Substitutions in a nanobody against a MutT/nudix family protein

The target is a MutT/nudix family protein from Bacteroidota, possibly just one domain of it: MSTYTSKIFVTVDILVINNETEEILLIKRLNEPFKDCWALPGGFVDENEDLEAAAHRELKEETNLEVEELYQIGAFGTPGRDPRGHMISIAYLGYSNDTENTKAMDDAKELKWFNINNLPKLAFDHREIIEMAITE

The starting binder is a nanobody, numbered sequentially along its chain: EVQLVESGGGLVQPGGSLRLSCTTSTSISSLLSMGWYRQAPGKQRELVASINSNGYLWYADSMKGRFTISRDNARNTVFLEMNNLTTEDTAVYYCNAIELTPSKKFLDYWGQGTQVTVSS

Structure prediction before any mutation:
């Protein structure tokens, strides 16, 4: 009997937009690769976890933010987009005007809202994810 | 704990070549990825190249075409072939390994570094 061991991993990345200020929430990465670059909140989908549930969980864990609805906006799976391994990211979009609650920083190095027309240097392919979302 | 031992650094003239080696204390196939970082004096450490468990290669844009990463799973060794070196390639080169734990944590392991000096 053979066993199947996946060499492809699935993550989620969450784009939260404040439509009133035209800002997007980003975290500052603590570890290599792309240490000190800004990135979308995100992480692995856990075993037996639904994608939307993973997106809500990762958003809460990294930013303390909860949103009512997250919309799946695409999959980003080009090999090499993540130098650590073959990572496919399922991107989610949500909206929030609650900028005050995201200032609580547990385990994250830094958390900040950025104007979507003046984004910082971004890790991985996260600029492509954001650009796709704002042109839809 | 994963132990990493680099070798192959040294002094080389501009336009020259070097081959760096990094041997691990564990099977390479049990690691998510291995790679090479470098740090020049006064600069931040930067990723040069990596090879993941699937064999996919990643290179920083400035190294494409000059550097080649490869691995020998049987010998638990990763190589960096560096060609057409310039003085801007002078740095300490660090081997890095990434383990993904069963609890979904990334663990980084680092070698001691090997000095590469490119000077005329």
């Amino acid at each position: 009997m053979s066993t199947y061991t996946s060499k492809i991993f699935v993550t989620v990345d969450i784009l939260v937009i404040n439509n009133e200020t035209e800002e997007i929430l980003l975290i500052k990465r603590l570890n290599e690769p792309f240490k000190d670059c800004w990135a979308l909140p995100g992480g692995f989908v856990d075993e037996n976890e639904d994608l939307e549930a993973a997106a809500h969980r990762e958003l809460k864990e990294e930013t303390n933010l909860e949103v009512e609805e997250l919309y799946q906006i695409g999959a980003f799976g080009t090999p090499g987009r993540d130098p650590r391994g073959h990572m496919i990211s399922i991107a989610y979009l949500g909206y929030s005007n609650d900028t005050e609650n995201t200032k609580a920083m547990d385990d994250a190095k830094e958390l900040k809202w950025f104007n979507i027309n003046n984004l910082p240097k971004l890790a991985f392919d996260h600029r492509e994810i954001i650009e796709m979302a704002i042109t839809e | 704990e994963v132990q990493l031992v680099e070798s192959g650094g040294g002094l080389v003239q501009p336009g020259g070549s070097l081959r760096l080696s990094c041997t691990t204390s564990t099977s390479i196939s049990s690691l998510l990825s291995m790679g090479w970082y470098r740090q020049a004096p006064g600069k931040q450490r930067e990723l040069v190249a990596s090879i993941n468990s699937n064999g996919y290669l990643w290179y920083a844009d400035s190294m494409k075409g000059r550097f080649t990463i490869s691995r020998d799973n049987a010998r638990n060794t990763v190589f960096l072939e560096m060609n057409n070196l310039t003085t801007e390639d002078t740095a300490v080169y660090y081997c890095n390994a990434i383990e993904l734990t069963p609890s979904k944590k990334f663990l980084d392991y680092w070698g001691q570094g090997t000095q590469v000096t490119v000077s005329s």

All structures and binding outcomes here are computed predictions, and none has been measured.

The first mutant changes Asn52 to His in the binder's CDR2. The asparagine only grazes the target's Arg84, Gly85 and His86. Is this substitution harmful or helpful?

Prediction: Harmful, apparently. The mutant cannot be placed on the target with confidence, so its contacts are unknown. A histidine ring may be too bulky this close to the target loop. The starting design remains the baseline, the best design so far.

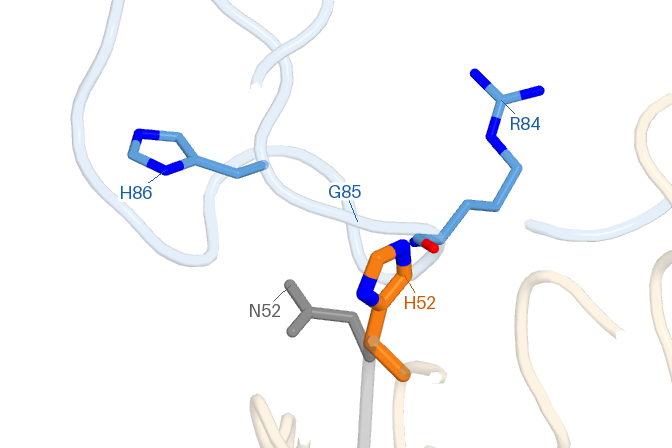
Asn52 to His beside the target's Arg84, Gly85 and His86, with the old side chain gray, the new one orange and target residues blue. These views use one predicted model apiece and draw its polar contacts as dashes; the discussion ignores those that don't recur across predictions.

In CDR3, the binder's Lys104 rests against the target's Phe44. After changing Lys104 to Leu, does binding go down?

Prediction: No, it goes up instead. Leucine keeps the Phe44 contact, and a compact, uncharged side chain plausibly suits the aromatic ring better than lysine does. Elsewhere, the binder's Gln44 gains a hydrogen bond to the target's Asp36, its Arg45 forms a salt bridge with Glu32, and its Tyr56 hydrogen-bonds to the backbone of Pro79. The binder's Tyr56 and Trp58 lose contact with His86 and Gly80, respectively. This mutant becomes the baseline.

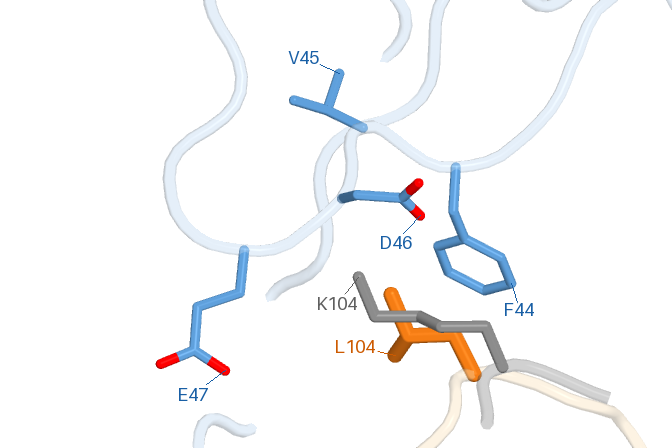
Lys104 to Leu, with the target's Phe44, Val45, Asp46 and Glu47.

The binder's Leu104 now lies against the target's Phe44. Would changing Leu104 to Arg make the binder better?

Prediction: Probably not; it looks worse. Arginine still touches Phe44 and adds a hydrogen bond to the backbone of the target's Val45, while the binder's Asn52 settles against Gly85. However, the binder's Tyr56 loses its bond to Pro79 and its contact with Gly80. The new hydrogen bond seems not to repay those losses and the return of a charge beside the ring. Leucine stays.

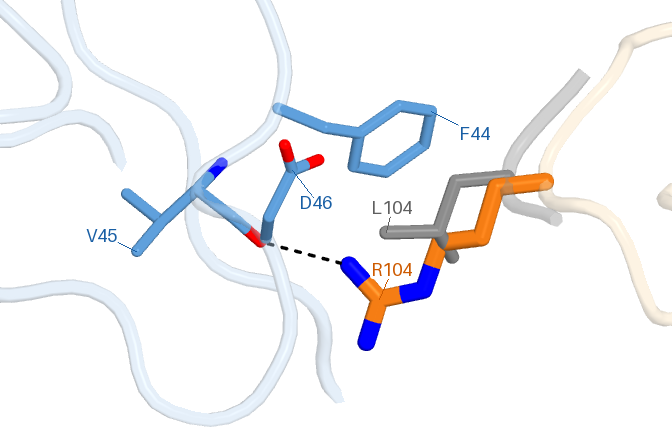
Leu104 to Arg, with the target's Phe44, Val45 and Asp46.

Another mutant changes Leu104 to Met, again at the contact with the target's Phe44. Does this harm or help?

Prediction: It appears to harm. Methionine touches both Phe44 and the target's Phe9, so the contacts do not explain the decline. Its flexible chain may cost more to hold still than branched leucine does. The baseline is unchanged.

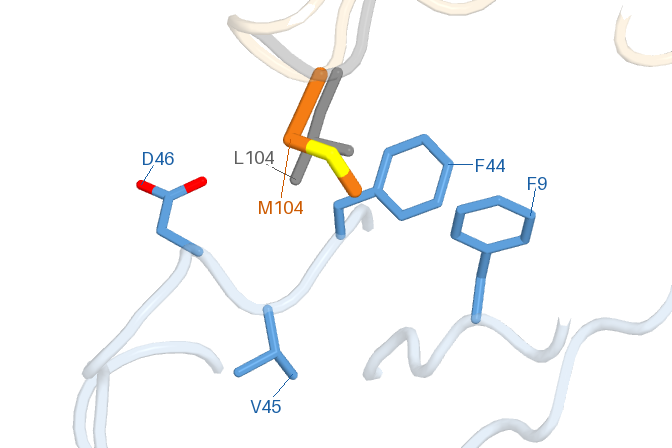
Leu104 to Met, with the target's Phe9, Phe44, Val45 and Asp46.

At the same spot against the target's Phe44, does changing Leu104 to Asp weaken binding?

Prediction: Yes, it goes down sharply. No reliable binding arrangement emerges. Aspartate offers little nonpolar surface to the ring and would bring a negative charge near the target's Asp46, either of which could be costly. Leucine is retained.

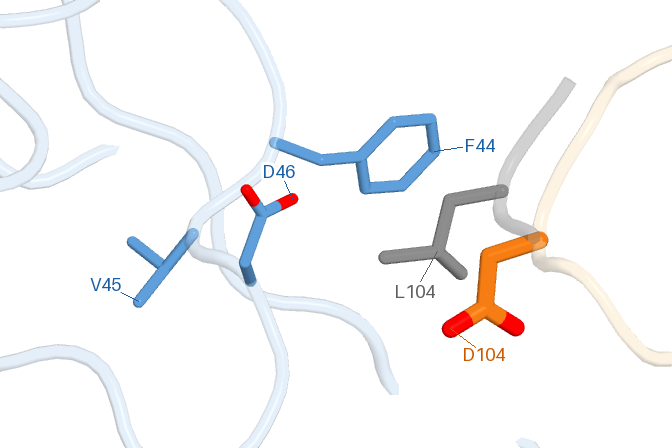
Leu104 to Asp laid onto the baseline's pose, with the target's Phe44, Val45 and Asp46.

The binder's Tyr56, in CDR2, lies against the target's Pro79 and Gly80 and hydrogen-bonds to the Pro79 backbone, while its Leu104 meets Phe44. Would changing Tyr56 to Asn together with Leu104 to Phe improve the binder?

Prediction: Probably not; it looks far worse. The model finds no convincing placement. Asparagine lacks tyrosine's reach and flat surface, and phenylalanine may crowd the space that leucine fills, but the two effects cannot be separated. Neither substitution is kept.

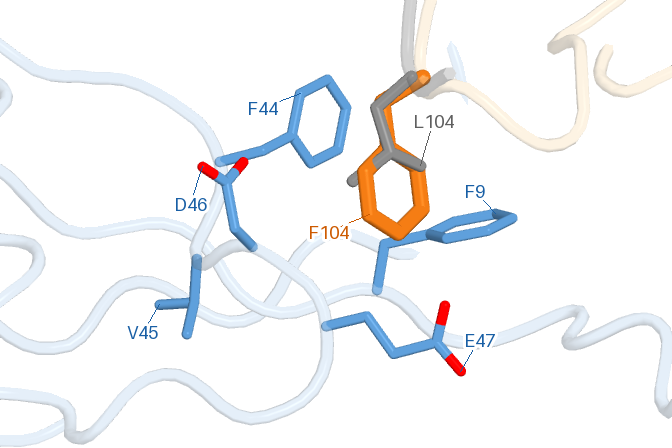
Leu104 to Phe, with the target's Phe9, Phe44, Val45, Asp46 and Glu47.

The binder's Ser30, in CDR1, has no lasting contact with the target. Is changing Ser30 to Asp harmful or helpful?

Prediction: Neither, apparently. Aspartate also stays clear of the target, which probably explains why the charge is tolerated. The binder's Trp58 gains a hydrogen bond to the backbone of the target's Gly80, with no clear benefit. The baseline keeps its serine.

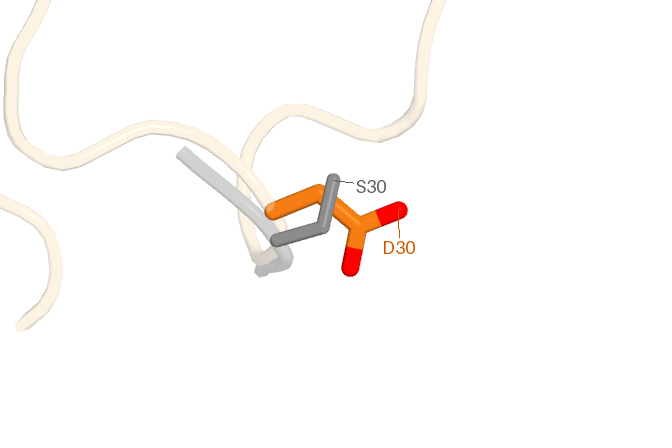
Ser30 to Asp, with no target residue close enough to draw.

Back in CDR2, the binder's Asn52 brushes the target's Arg84, Gly85 and His86. After changing Asn52 to Asp, does binding go down?

Prediction: No, it rises. Aspartate sits against Gly85. Unlike histidine, it is about the size of asparagine, and its negative charge may complement the nearby Arg84, although no salt bridge is seen. Asp52 joins Leu104 in the baseline.

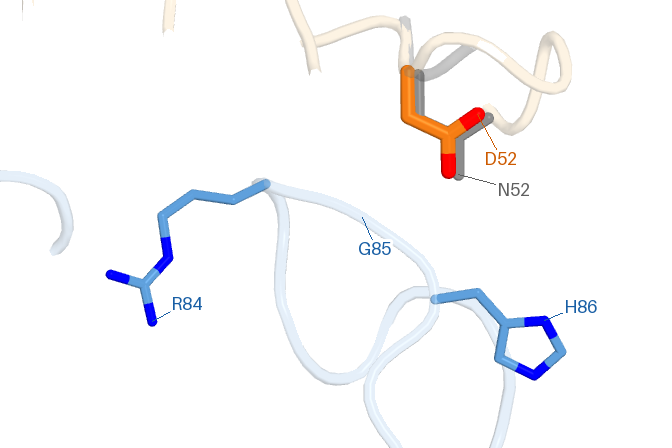
Asn52 to Asp, with the target's Arg84, Gly85 and His86.

The binder's Ser103, in CDR3, makes no consistent contact with the target. Would changing Ser103 to Glu make the binder better?

Prediction: Probably not; it looks unchanged. Glutamate finds no partner either, and presumably remains in solvent even though its neighbor Leu104 is in the interface. The substitution is not carried forward.

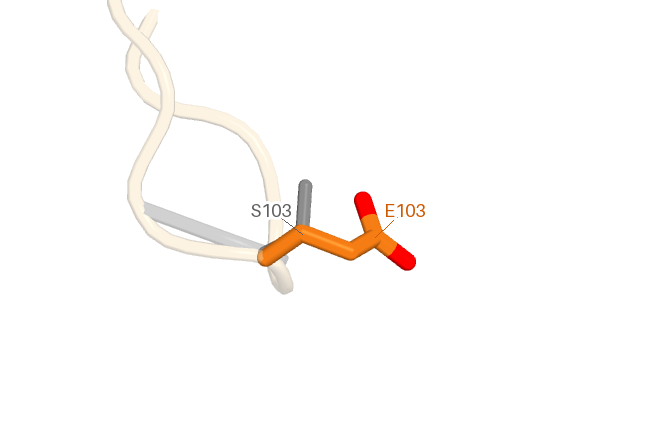
Ser103 to Glu, with no target residue within drawing range.

One position earlier, the binder's Pro102 is also free of lasting target contacts. Does changing Pro102 to Glu harm or help?

Prediction: Neither, it seems. Glutamate does not engage the target, and the level result suggests that this loop can do without proline's rigidity. The baseline stands.

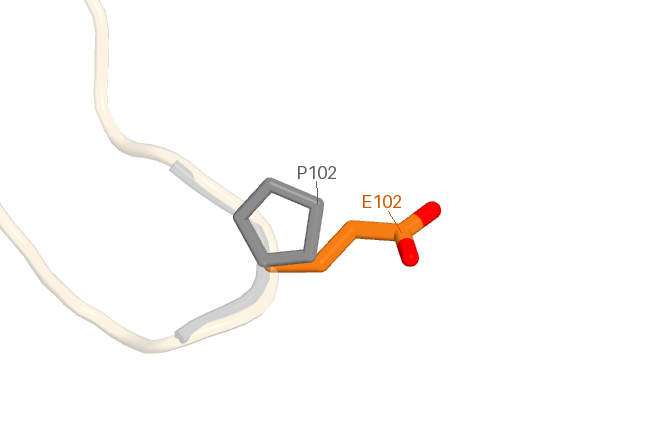
Pro102 to Glu, with no target residue near enough to show.

The binder's Ile98, in CDR3, presses against the target's Arg84. Does changing Ile98 to Asp lower binding?

Prediction: Yes, by a large margin. The mutant has no dependable position on the target. An acid might seem a natural partner for arginine, but arginine also has a hydrocarbon stem and a flat face that nonpolar groups can cover. Aspartate probably gives up that packing and is costly to bury. Isoleucine stays.

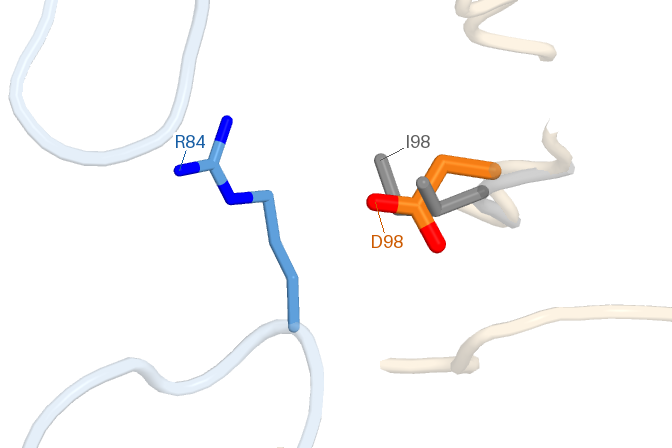
Ile98 to Asp laid onto the baseline's pose, with the target's Arg84.

The binder's Ser29, in CDR1, does not steadily touch the target. Would changing Ser29 to Asp give a better binder?

Prediction: Probably not; it looks about the same. As at position 30, the aspartate appears too far from the target to matter. It is not adopted.

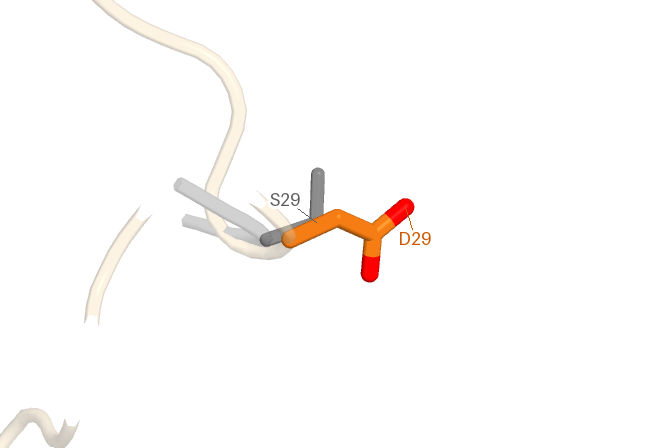
Ser29 to Asp, with no target residue close enough to draw.

The binder's Asn54, in CDR2, touches the target's Lys7 and hydrogen-bonds to its backbone. Its Phe106, in CDR3, nestles among the target's Phe44, Arg84 and Met87. Is changing Asn54 to Glu along with Phe106 to Trp harmful or helpful?

Prediction: Very harmful, apparently. No trustworthy complex results. Glutamate lacks the amide that may make the backbone bond, and tryptophan may be too large for its surroundings. Either or both could be responsible, and the baseline is retained.

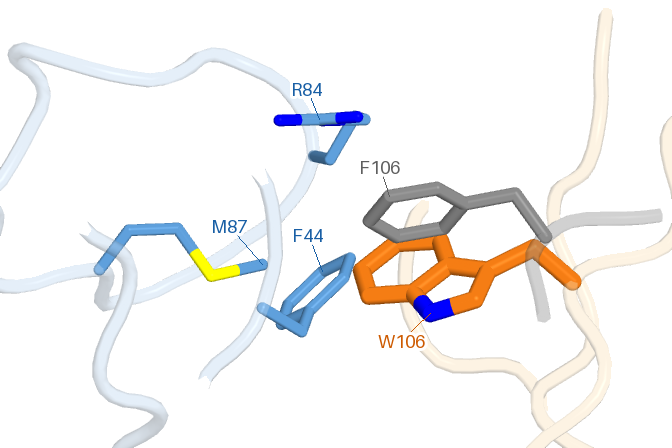
Phe106 to Trp, with the target's Phe44, Arg84 and Met87.

The binder's Leu57, in CDR2, has no regular target contact, while its Ile98 leans on the target's Arg84. After changing Leu57 to Arg and Ile98 to Val, does binding go down?

Prediction: No, it goes up instead. Arg57 stays off the target, and Val98 keeps the Arg84 contact. Valine preserves the branched, nonpolar character that aspartate lacked, and arginine may suit an exposed position. The contacts do not explain the gain, however, and neither substitution can take the credit alone. Both enter the baseline.

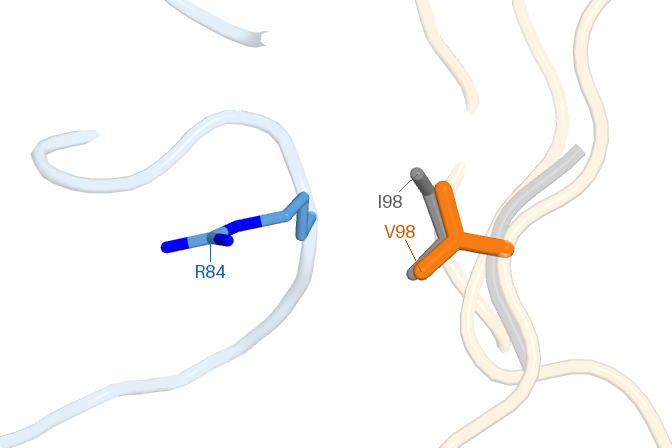
Ile98 to Val, with the target's Arg84.

The binder's Ser33, in CDR1, also lies against the target's Arg84. Would changing Ser33 to Pro make the binder better?

Prediction: Probably not; it looks much worse. The nanobody docks differently, with Pro33 against the target's Lys121, outside the original site. Proline restricts the backbone and removes its amide hydrogen, which may distort the surface that meets Arg84. Serine stays.

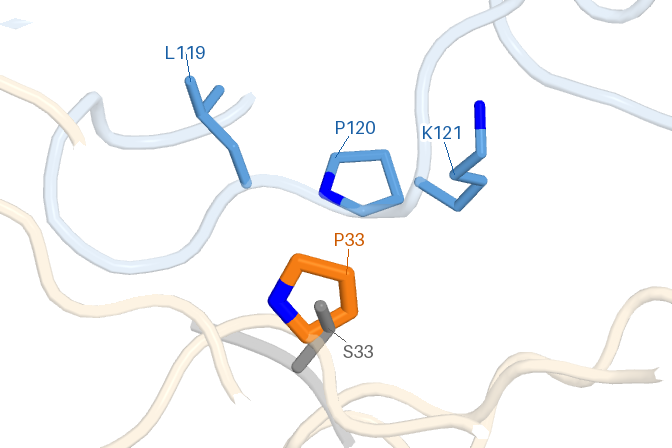
Ser33 to Pro, with the baseline laid onto the mutant's pose beside the target's Leu119, Pro120 and Lys121.

The binder's Leu32, in CDR1, touches the target's Phe9 and Arg84, and its Phe106 touches Phe44, Arg84 and Met87. Does changing Leu32 to Ile together with Phe106 to Arg harm or help?

Prediction: It appears to harm greatly. The binder's placement becomes uncertain. Arginine would put a positive charge beside Arg84 in a largely nonpolar spot, and isoleucine's different branching could also disturb the fit. Their shares are unknown, and neither is kept.

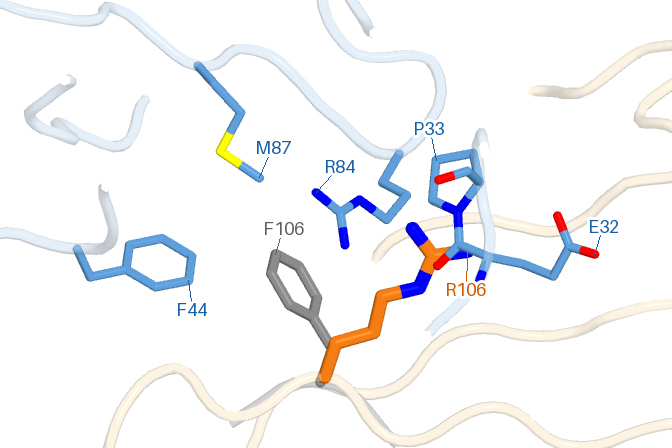
Phe106 to Arg laid onto the baseline's pose, with the target's Glu32, Pro33, Phe44, Arg84 and Met87.

The best design overall carries Asn52 to Asp, Leu57 to Arg, Ile98 to Val and Lys104 to Leu. It has a confidently modelled interface and is predicted to bind far better than the start.

Its sequence is: EVQLVESGGGLVQPGGSLRLSCTTSTSISSLLSMGWYRQAPGKQRELVASIDSNGYRWYADSMKGRFTISRDNARNTVFLEMNNLTTEDTAVYYCNAVELTPSLKFLDYWGQGTQVTVSS

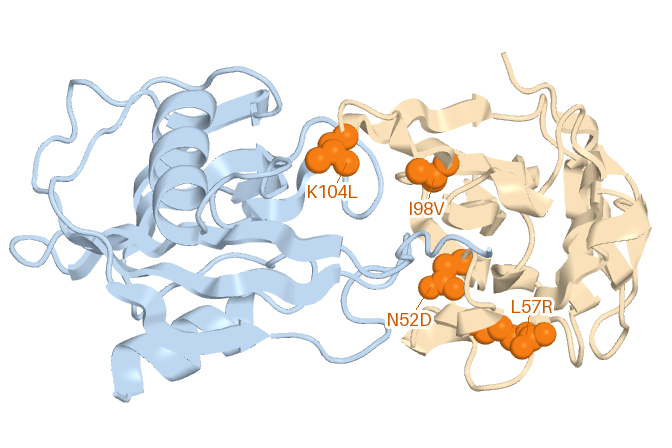
The final complex, with the target pale blue, the binder pale orange and the side chains that differ from the start as orange spheres.

Against this target, the predictions favor nonpolar cover for Phe9, Phe44, Met87 and Arg84, supplied by the binder's Leu32, Val98, Leu100, Leu104 and Phe106. Leucine is the best residue tried at 104, and a branched nonpolar residue suits 98. Along the target's loop from Pro79 to Gly85, the favored design has a small acidic residue at 52, aromatics at 56 and 58, and Leu47 and Ser50 at Pro83. The binder's Ser50, Tyr56 and Trp58 hydrogen-bond to that loop's backbone, as Asn54 does to the backbone of Lys7. The framework contributes too, with Tyr37, Arg45 and Trp110 meeting the target's Glu32 and Gln44 bonding to Asp36.

The predictions disfavor aspartate at binder position 98, charged residues or methionine at 104, histidine at 52 and proline at 33. They also suggest caution at 32, 54, 56 and 106, although those positions change only in paired substitutions. Acidic residues at 29, 30, 102 and 103, away from the target, are expected to make little difference.